# Mutating a minibinder against an HTH MerR-type domain-containing protein

The surface covered by this binder lies mainly along the helical, C-terminal end of its target, an HTH MerR-type domain-containing protein. Hydrophobic side chains run along this stretch, interspersed with charged ones. The binder has 81 residues and three helices. All structures and binding changes here are computed from models of the interface, not measured.

Target sequence: MKLYYSISEVGSILGVEPHTIRYWEKEFKIRPKKRGRRRVYQQNNIDALLLVKELLYDQKYTISGAKRRFKEIKKTGETVIKNTLVFIRDEIAEVVDILEG

Starting binder: NMRLRAIIAAFEFLIKMPNLSEQAPEVYSLSVDGAKDMRRLLALEESGDDSKDVRKEKKEIAERAKGYIKQAQSIIEKLEQ

Co-folded model of the target and the binder:
């Protein structure tokens, strides 16, 4: 089981060349971690790159259109998480107040 | 105990999001730990047991819950950047 992947391994998973991966990183602002001088990819990076591939290759978006759609999809997921955590935070605060009151 | 049930449901919703443990491990960890404590608190509330031991356990849960509030707030702030 791998926690980190090299760009070569990601290229094999995606079926694309490393230079394509680096182009997508730049255009879609995907920021893998660095270990020394090498980029290391985690599953979230791979999932983001797979989404880019789907938008460009399967759904035939232009680069410009894919960038807009990619941003929209990521924001929606983050918004759902944020709104749910706001609810949880506020409700647990009430539970604590009741228990301590 | 509708509040506790709602909190548990919200944590379980997050746990069930596809790939959350890999994409947002801190959200997943918070949700698993939080849901466990809230389920335990619900069981204690519904038992009707008001013993010293139950009161102590509820207090310990409340202290951990303050930590969950802080963790949630930290994650919320990161998502707002």
């Amino acid at each position: 089981m791998k926690l980190y992947y090299s760009i070569s391994e990601v290229g094999s998973i995606l079926g694309v060349e490393p230079h394509t991966i680096r182009y997508w990183e730049k255009e879609f602002k995907i920021r893998p971690k660095k270990r020394g001088r090498r980029r290391v990819y985690q599953q979230n990076n791979i999932d983001a790159l797979l989404l880019v591939k789907e938008l460009l290759y399967d759904q035939k978006y232009t680069i410009s259109g894919a960038k807009r759609r990619f941003k929209e999809i990521k924001k929606t997921g983050e918004t759902v998480i944020k709104n749910t955590l706001v609810f949880i935070r506020d409700e647990i605060a009430e539970v604590v107040d009741i228990l301590e009151g | 105990n509708m509040r506790l049930r709602a909190i548990i449901a919200a944590f379980e919703f997050l746990i069930k999001m596809p790939n959350l443990s890999e994409q947002a491990p801190e959200v997943y960890s918070l949700s698993v730990d939080g849901a466990k404590d809230m389920r335990r608190l619900l069981a204690l509330e519904e038992s009707g047991d008001d013993s010293k031991d139950v009161r102590k356990e509820k207090k310990e849960i409340a202290e951990r819950a303050k930590g969950y509030i802080k963790q949630a707030q930290s994650i919320i702030e990161k998502l707002e950047q």

At the start, binder helices 1 and 3 lie along target residues E78 to E100, while the first loop and the beginning of helix 2 reach target Q43, N44 and I81. Residues belong to the binder unless assigned to the target. Each mutant is made from, and compared with, the template, meaning the best design so far.

## Mutant 1: A10K and Q23K

Is there any binding benefit from A10K with Q23K?

Prediction: No benefit and no harm, so the template stays.

In helix 1, K10 keeps alanine's contacts with target F87 and I88 and adds target T84. K23 rests against target N44 as glutamine did, and E22 gains a hydrogen bond to that residue's backbone. Lysine's long hydrocarbon stem may let it stand in at both sites.

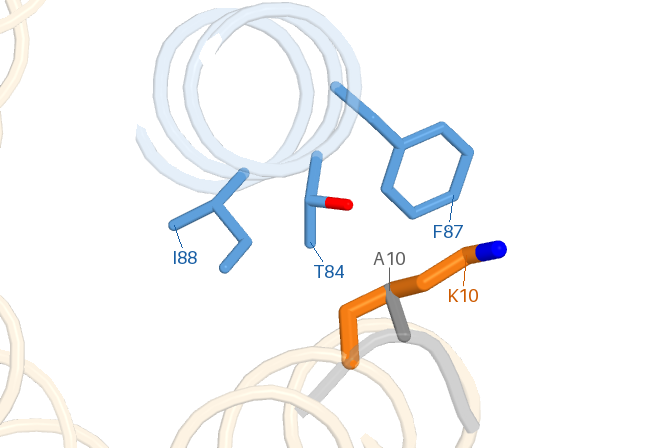
A10K beside target T84, F87 and I88, with the old side chain gray, the new one orange and target residues blue. Only one of the repeated predictions is pictured each time, with dashes for its possible hydrogen bonds; the text goes by what most predictions agree on, which may be fewer bonds.

## Mutant 2: E22D and V27I

How do E22D and V27I affect complex formation?

Prediction: Complex formation is essentially unaffected, and neither mutation is kept.

Shortening loop residue 22 leaves it only grazing target Q43. In helix 2, isoleucine makes less contact with target I81 than valine did, despite being larger. A bigger side chain does not guarantee closer packing.

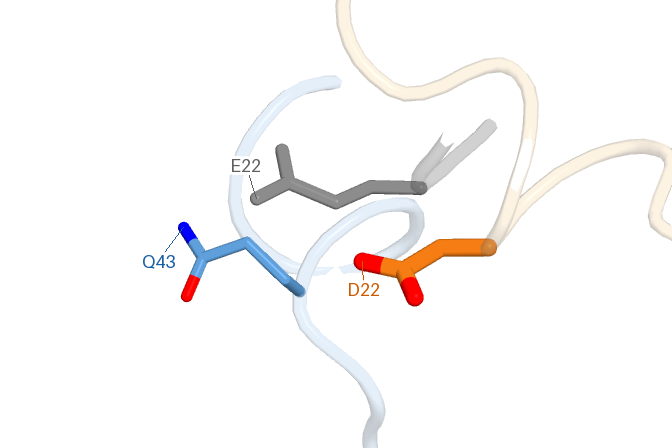
E22D beside target Q43.

## Mutant 3: A6L and A10P

Are A6L and A10P worth making?

Prediction: Not for binding, as no change is expected. The template stands.

L6 only brushes target F87, where alanine sat snugly, and R3 loses its packing against target E91. P10 preserves the contacts with target F87 and I88. Proline usually strains a helix, but no net cost shows here.

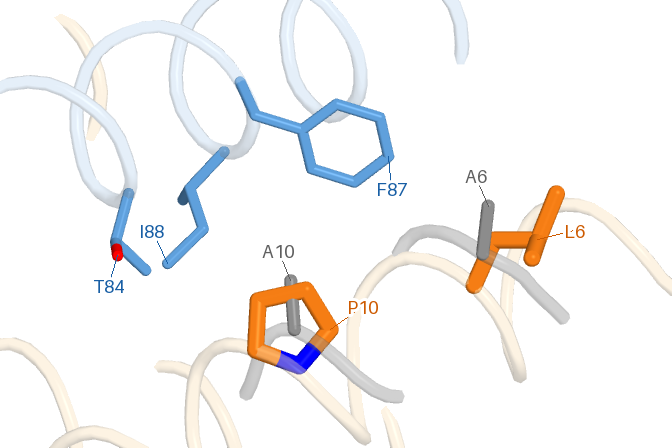
A10P and A6L near target T84, F87 and I88.

## Mutant 4: M17N and V27I

Does binding benefit from M17N with V27I?

Prediction: Yes, a benefit is expected, and this mutant becomes the template.

Polar N17 largely gives up methionine's contact with target I81. N19 now meets that residue, I27 keeps valine's contact with it, and L79 loses its own. L20 also settles against target D47 and A48. A repositioned loop may explain the gain, since V27I brought none alongside E22D, but neither mutation is tested alone.

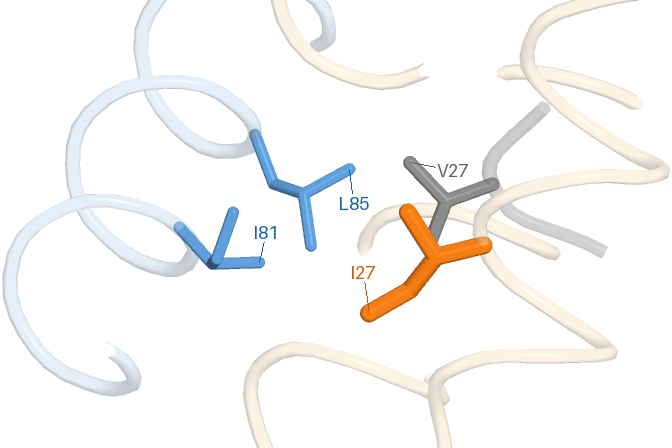
V27I near target I81 and L85.

## Mutant 5: N19M and K66I

What do N19M and K66I do to complex formation?

Prediction: Complex formation is disfavoured, so both are dropped.

Residue 19 leaves target I81 for target I73 and K74. In helix 3, residue 66 trades a salt bridge to target E100 and contact with target V96 for contact with target I92. The whole binder shifts, and L20 parts from target D47. Either the disturbed loop or the lost charge pair could be responsible.

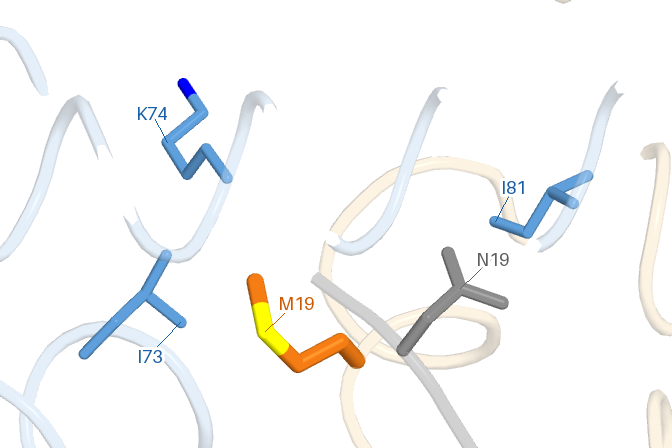
N19M with target I73, K74 and I81.

## Mutant 6: K58E and Q73K

Is it worth introducing K58E and Q73K?

Prediction: Not for binding, which should stay about level. The template is unchanged.

Residue 58 leans on target L99 with either charge, suggesting that its carbon stem supplies the contact. K73 loses glutamine's hydrogen bond to target R89 and most of its packing. New contacts, P25 with target Q42 and I27 with target L85, may compensate.

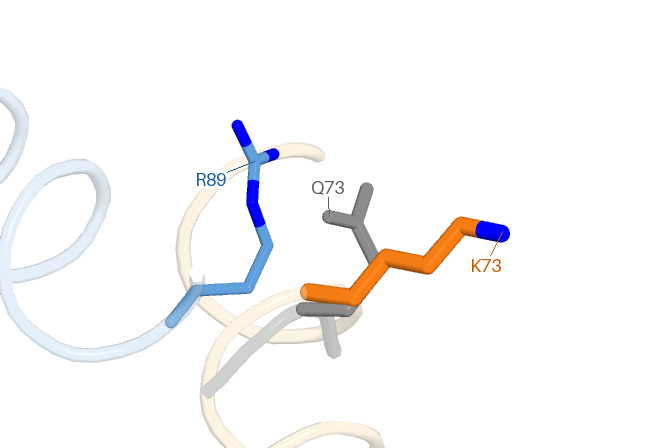
Q73K beside target R89.

## Mutant 7: E22D and P25E

Do E22D and P25E bring any binding benefit?

Prediction: Neither benefit nor harm, and they are not carried forward.

Two positions that hardly reached the target now form salt bridges, D22 with target K74 and E25 with target K33. Such pairs often yield little at a protein surface, where water already solvates the charges well.

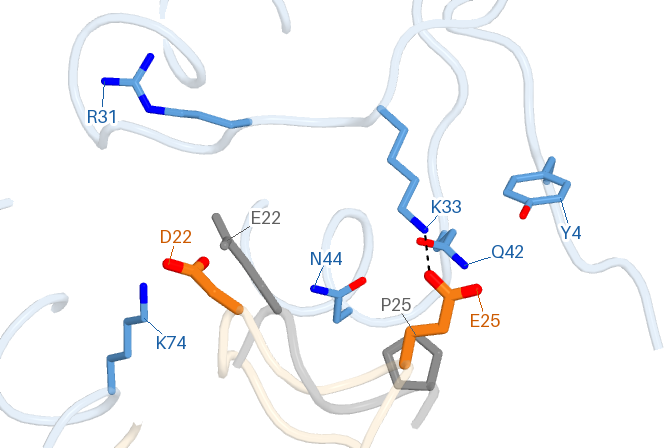
P25E and E22D near target R31, K33, Q42, N44 and K74.

## Mutant 8: R3Q and L30I

How does complex formation respond to R3Q and L30I?

Prediction: It is favoured, and both mutations enter the template.

Q3 replaces arginine's salt bridge to target E91 with hydrogen bonds to target E91 and E94, still touching target V95. Residue 30 loses its faint contact with target L85, while I27 gains one there and P25 meets target Q42. The gain could come from the hydrogen bonds or from an adjustment of helix 2.

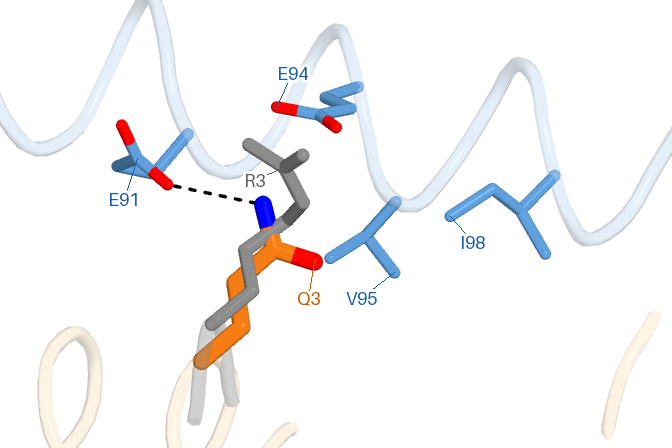
R3Q with target E91, E94, V95 and I98.

## Mutant 9: Q3R and D49S

Would Q3R with D49S be worthwhile?

Prediction: Probably not, as binding is expected to fall sharply. The template stays.

R3 recovers its salt bridge to target E91 in place of glutamine's hydrogen bonds. Loop residue 49 has no lasting target contact in either form. Elsewhere, N19 moves from target I81 to target N44 and D47, and L20 leaves target D47 and A48. That rearrangement may be the cost, though the contacts do not explain how these mutations cause it.

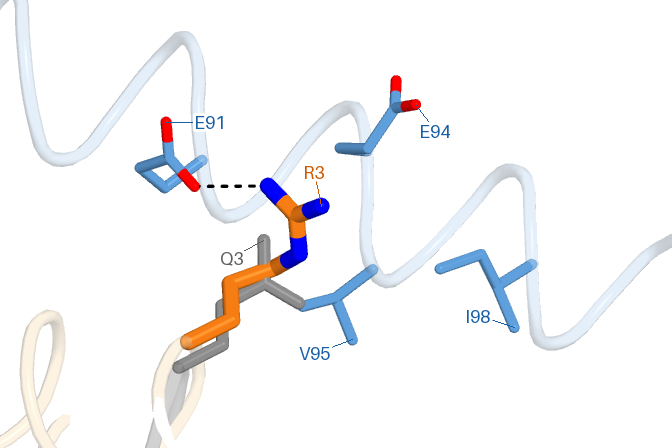
Q3R beside target E91, E94, V95 and I98.

## Mutant 10: Q3R and N17M

Is there a binding benefit from Q3R with N17M?

Prediction: None. The pair is a large liability and is discarded.

R3 again pairs with target E91. M17 returns to target I81, N19 gives up that contact, and L20 comes away from target D47 and A48. This undoes the loop arrangement of mutant 4, suggesting that methionine's own contact comes at the expense of its neighbours.

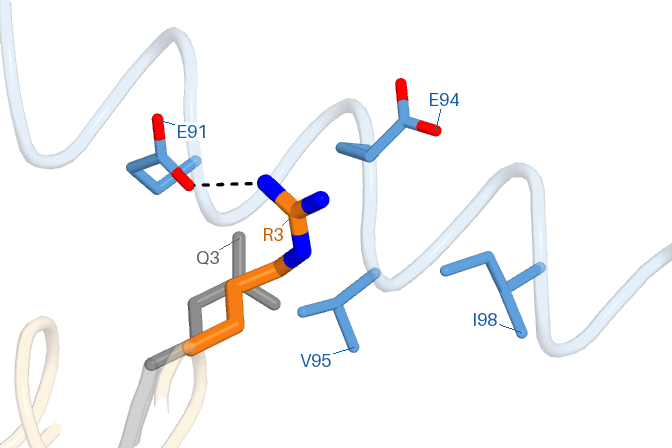
Q3R near target E91, E94, V95 and I98.

## Mutant 11: Q3R and I27T

What happens to complex formation with Q3R and I27T?

Prediction: It is about the same, so the template holds.

R3 makes the same salt bridge to target E91. The smaller, more polar T27 only skims target I81 and L85, while P25 gains contact with target N44. Here N19 and L20 keep their contacts, which argues against arginine alone causing the two preceding losses.

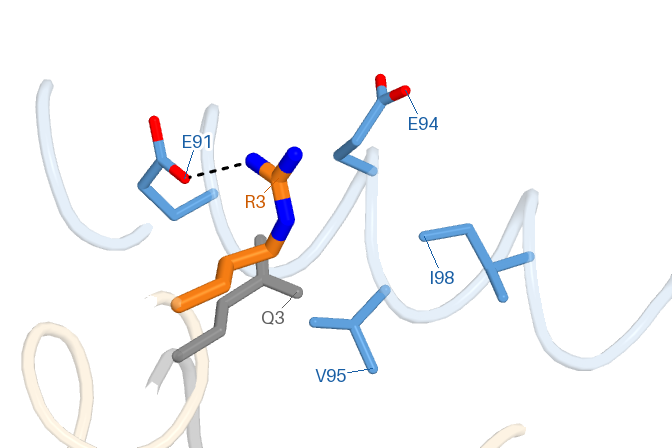
Q3R with target E91, E94, V95 and I98.

## Mutant 12: L14I and A65F

Are L14I and A65F worth adding?

Prediction: Not for binding. No change is expected, and neither is kept.

I14 covers target I81, T84 and L85 just as leucine did. F65 reaches target I92, V95 and V96, a patch alanine scarcely touched, while A6 loses target F87. The contacts do not show why the added hydrophobic packing earns nothing.

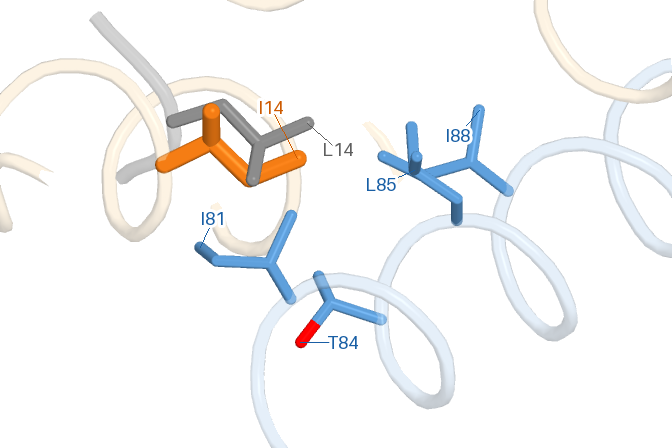
L14I among target I81, T84, L85 and I88.

## Mutant 13: F11L and E45Q

Does binding gain anything from F11L and E45Q?

Prediction: Nothing. They are a liability, and the template stays.

F11 spans target I88 and I92, whereas leucine reaches only the first. Residue 45 loses a marginal contact with target L99. Removing the broad aromatic ring from this hydrophobic patch seems the likelier cause, although the lost charge at 45 may contribute.

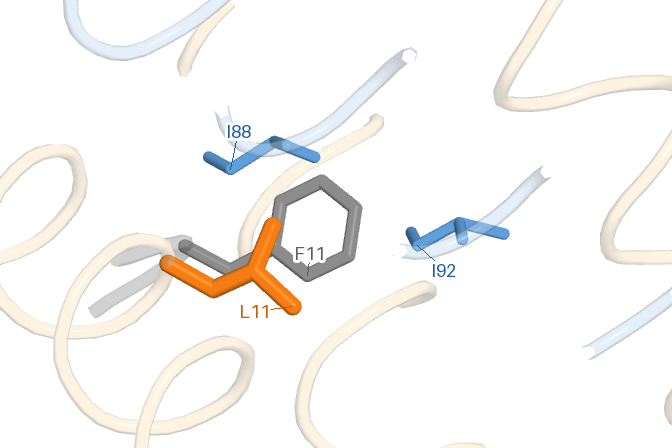
F11L beside target I88 and I92.

## Mutant 14: L20F and A62S

How do L20F and A62S affect formation of the complex?

Prediction: It is disfavoured, and both are left behind.

F20 retains leucine's contacts with target D47, A48 and K74 and adds target L51. S62 still sits against target L99. The contacts alone do not explain the decline, but the rigid ring may fit awkwardly, or serine's hydroxyl may be ill suited to a hydrophobic neighbour.

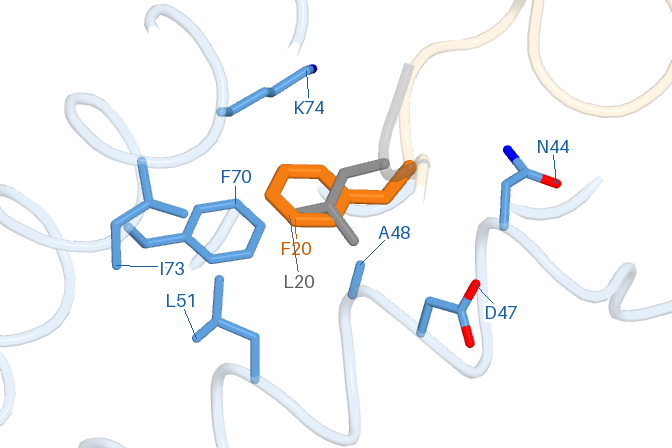
L20F among target D47, A48, L51, F70 and K74.

## Mutant 15: A24L and L41Y

Is A24L with L41Y worth a try?

Prediction: Probably not. A large drop in binding is expected, so the template stands.

L24 stays against target N44, and Y41 adds target V95 to its contact with target L99. L20 gains target F70, but S21, P25 and I27 lose target E78, Q42 and L85, respectively. Extra bulk at one or both ends of helix 2 may make it sit less well.

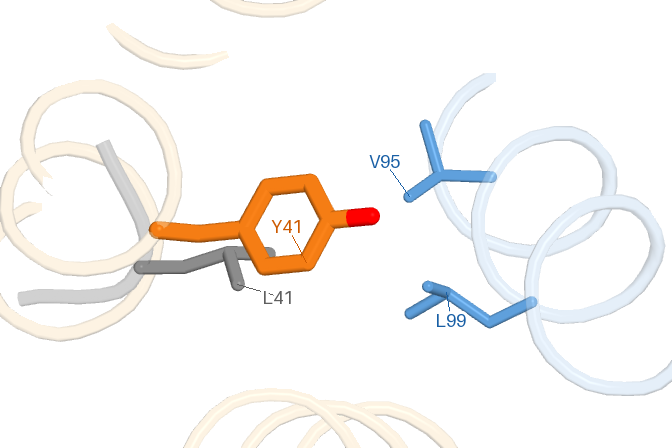
L41Y beside target V95 and L99.

## Mutant 16: Q3R and L20I

Is there any binding benefit from Q3R with L20I?

Prediction: Yes, a benefit is computed, and this mutant becomes the template.

I20 keeps target D47, A48 and K74 and also reaches target F70. R3 exchanges glutamine's hydrogen bonds for the salt bridge to target E91. E22 pairs with target K74, though close to the like charge of target E78, and I27 loses target L85. Since Q3R accompanies no gain elsewhere, isoleucine's shape is the likelier contributor, but it is not tested alone.

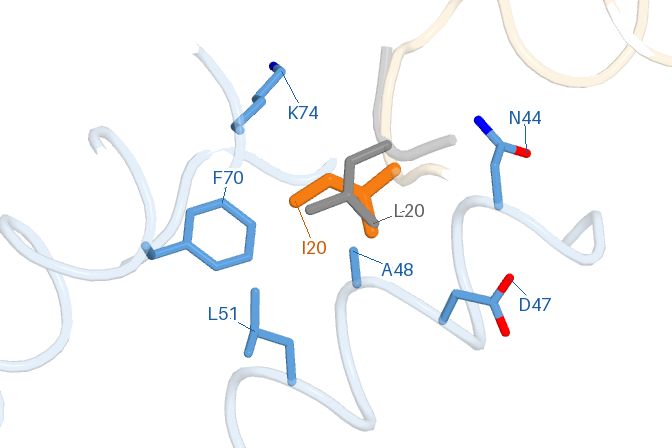
L20I among target D47, A48, F70 and K74.

## Mutant 17: L14M and E80D

What effect do L14M and E80D have on complex formation?

Prediction: It is essentially unaffected, and the template is retained.

Flexible M14 covers target I81, T84 and L85, as leucine did. D80 adds a salt bridge to the existing contact with target K82, while L79 loses target I81. Both mutations preserve the side chain's general character, which may be why they are tolerated.

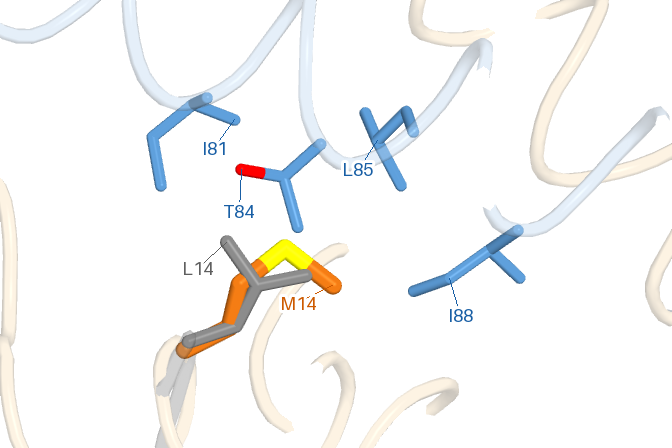
L14M among target I81, T84, L85 and I88.

## The overall best design

Mutant 16 is the best design, predicted to bind far better than the start. It carries M17N, L20I, V27I and L30I, with position 3 back at its original arginine.

Final binder: NMRLRAIIAAFEFLIKNPNISEQAPEIYSISVDGAKDMRRLLALEESGDDSKDVRKEKKEIAERAKGYIKQAQSIIEKLEQ

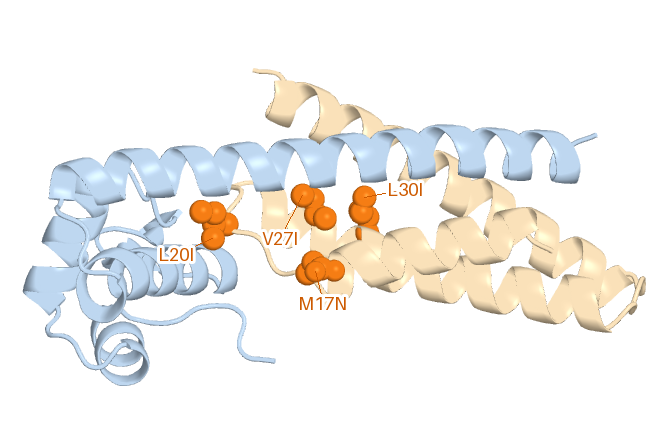
The final complex, with the target pale blue, the binder pale orange and side chains that differ from the start as orange spheres.

## What this target wants from a binder

The predictions favour a hydrophobic face along the target's C-terminal helical stretch. I7, F11 and I69 meet target I92, while L14, I75 and I76 meet target L85, and L41 and A62 meet target L99. Phenylalanine appears preferable to leucine at 11, whereas 14 accepts leucine, isoleucine or methionine.

They also favour a particular loop arrangement, with asparagine at 17, N19 against target I81, and a branched aliphatic residue at 20 against target D47 and A48. In the best design, that residue is isoleucine and also touches target F70 and K74.

Among the polar contacts, arginine or glutamine at 3 can serve target E91, and K66 is probably worth keeping opposite target E100. Extra salt bridges or extra hydrophobic contacts bring no reliable predicted gain.

The predictions argue against changes that pull residues 19 and 20 off their partners. They also suggest caution with methionine at 17 or 19, an aromatic ring at 20, added bulk at 24 and 41, and serine at 49 or 62. Each of these was tried with a second mutation, so its individual cost remains an inference.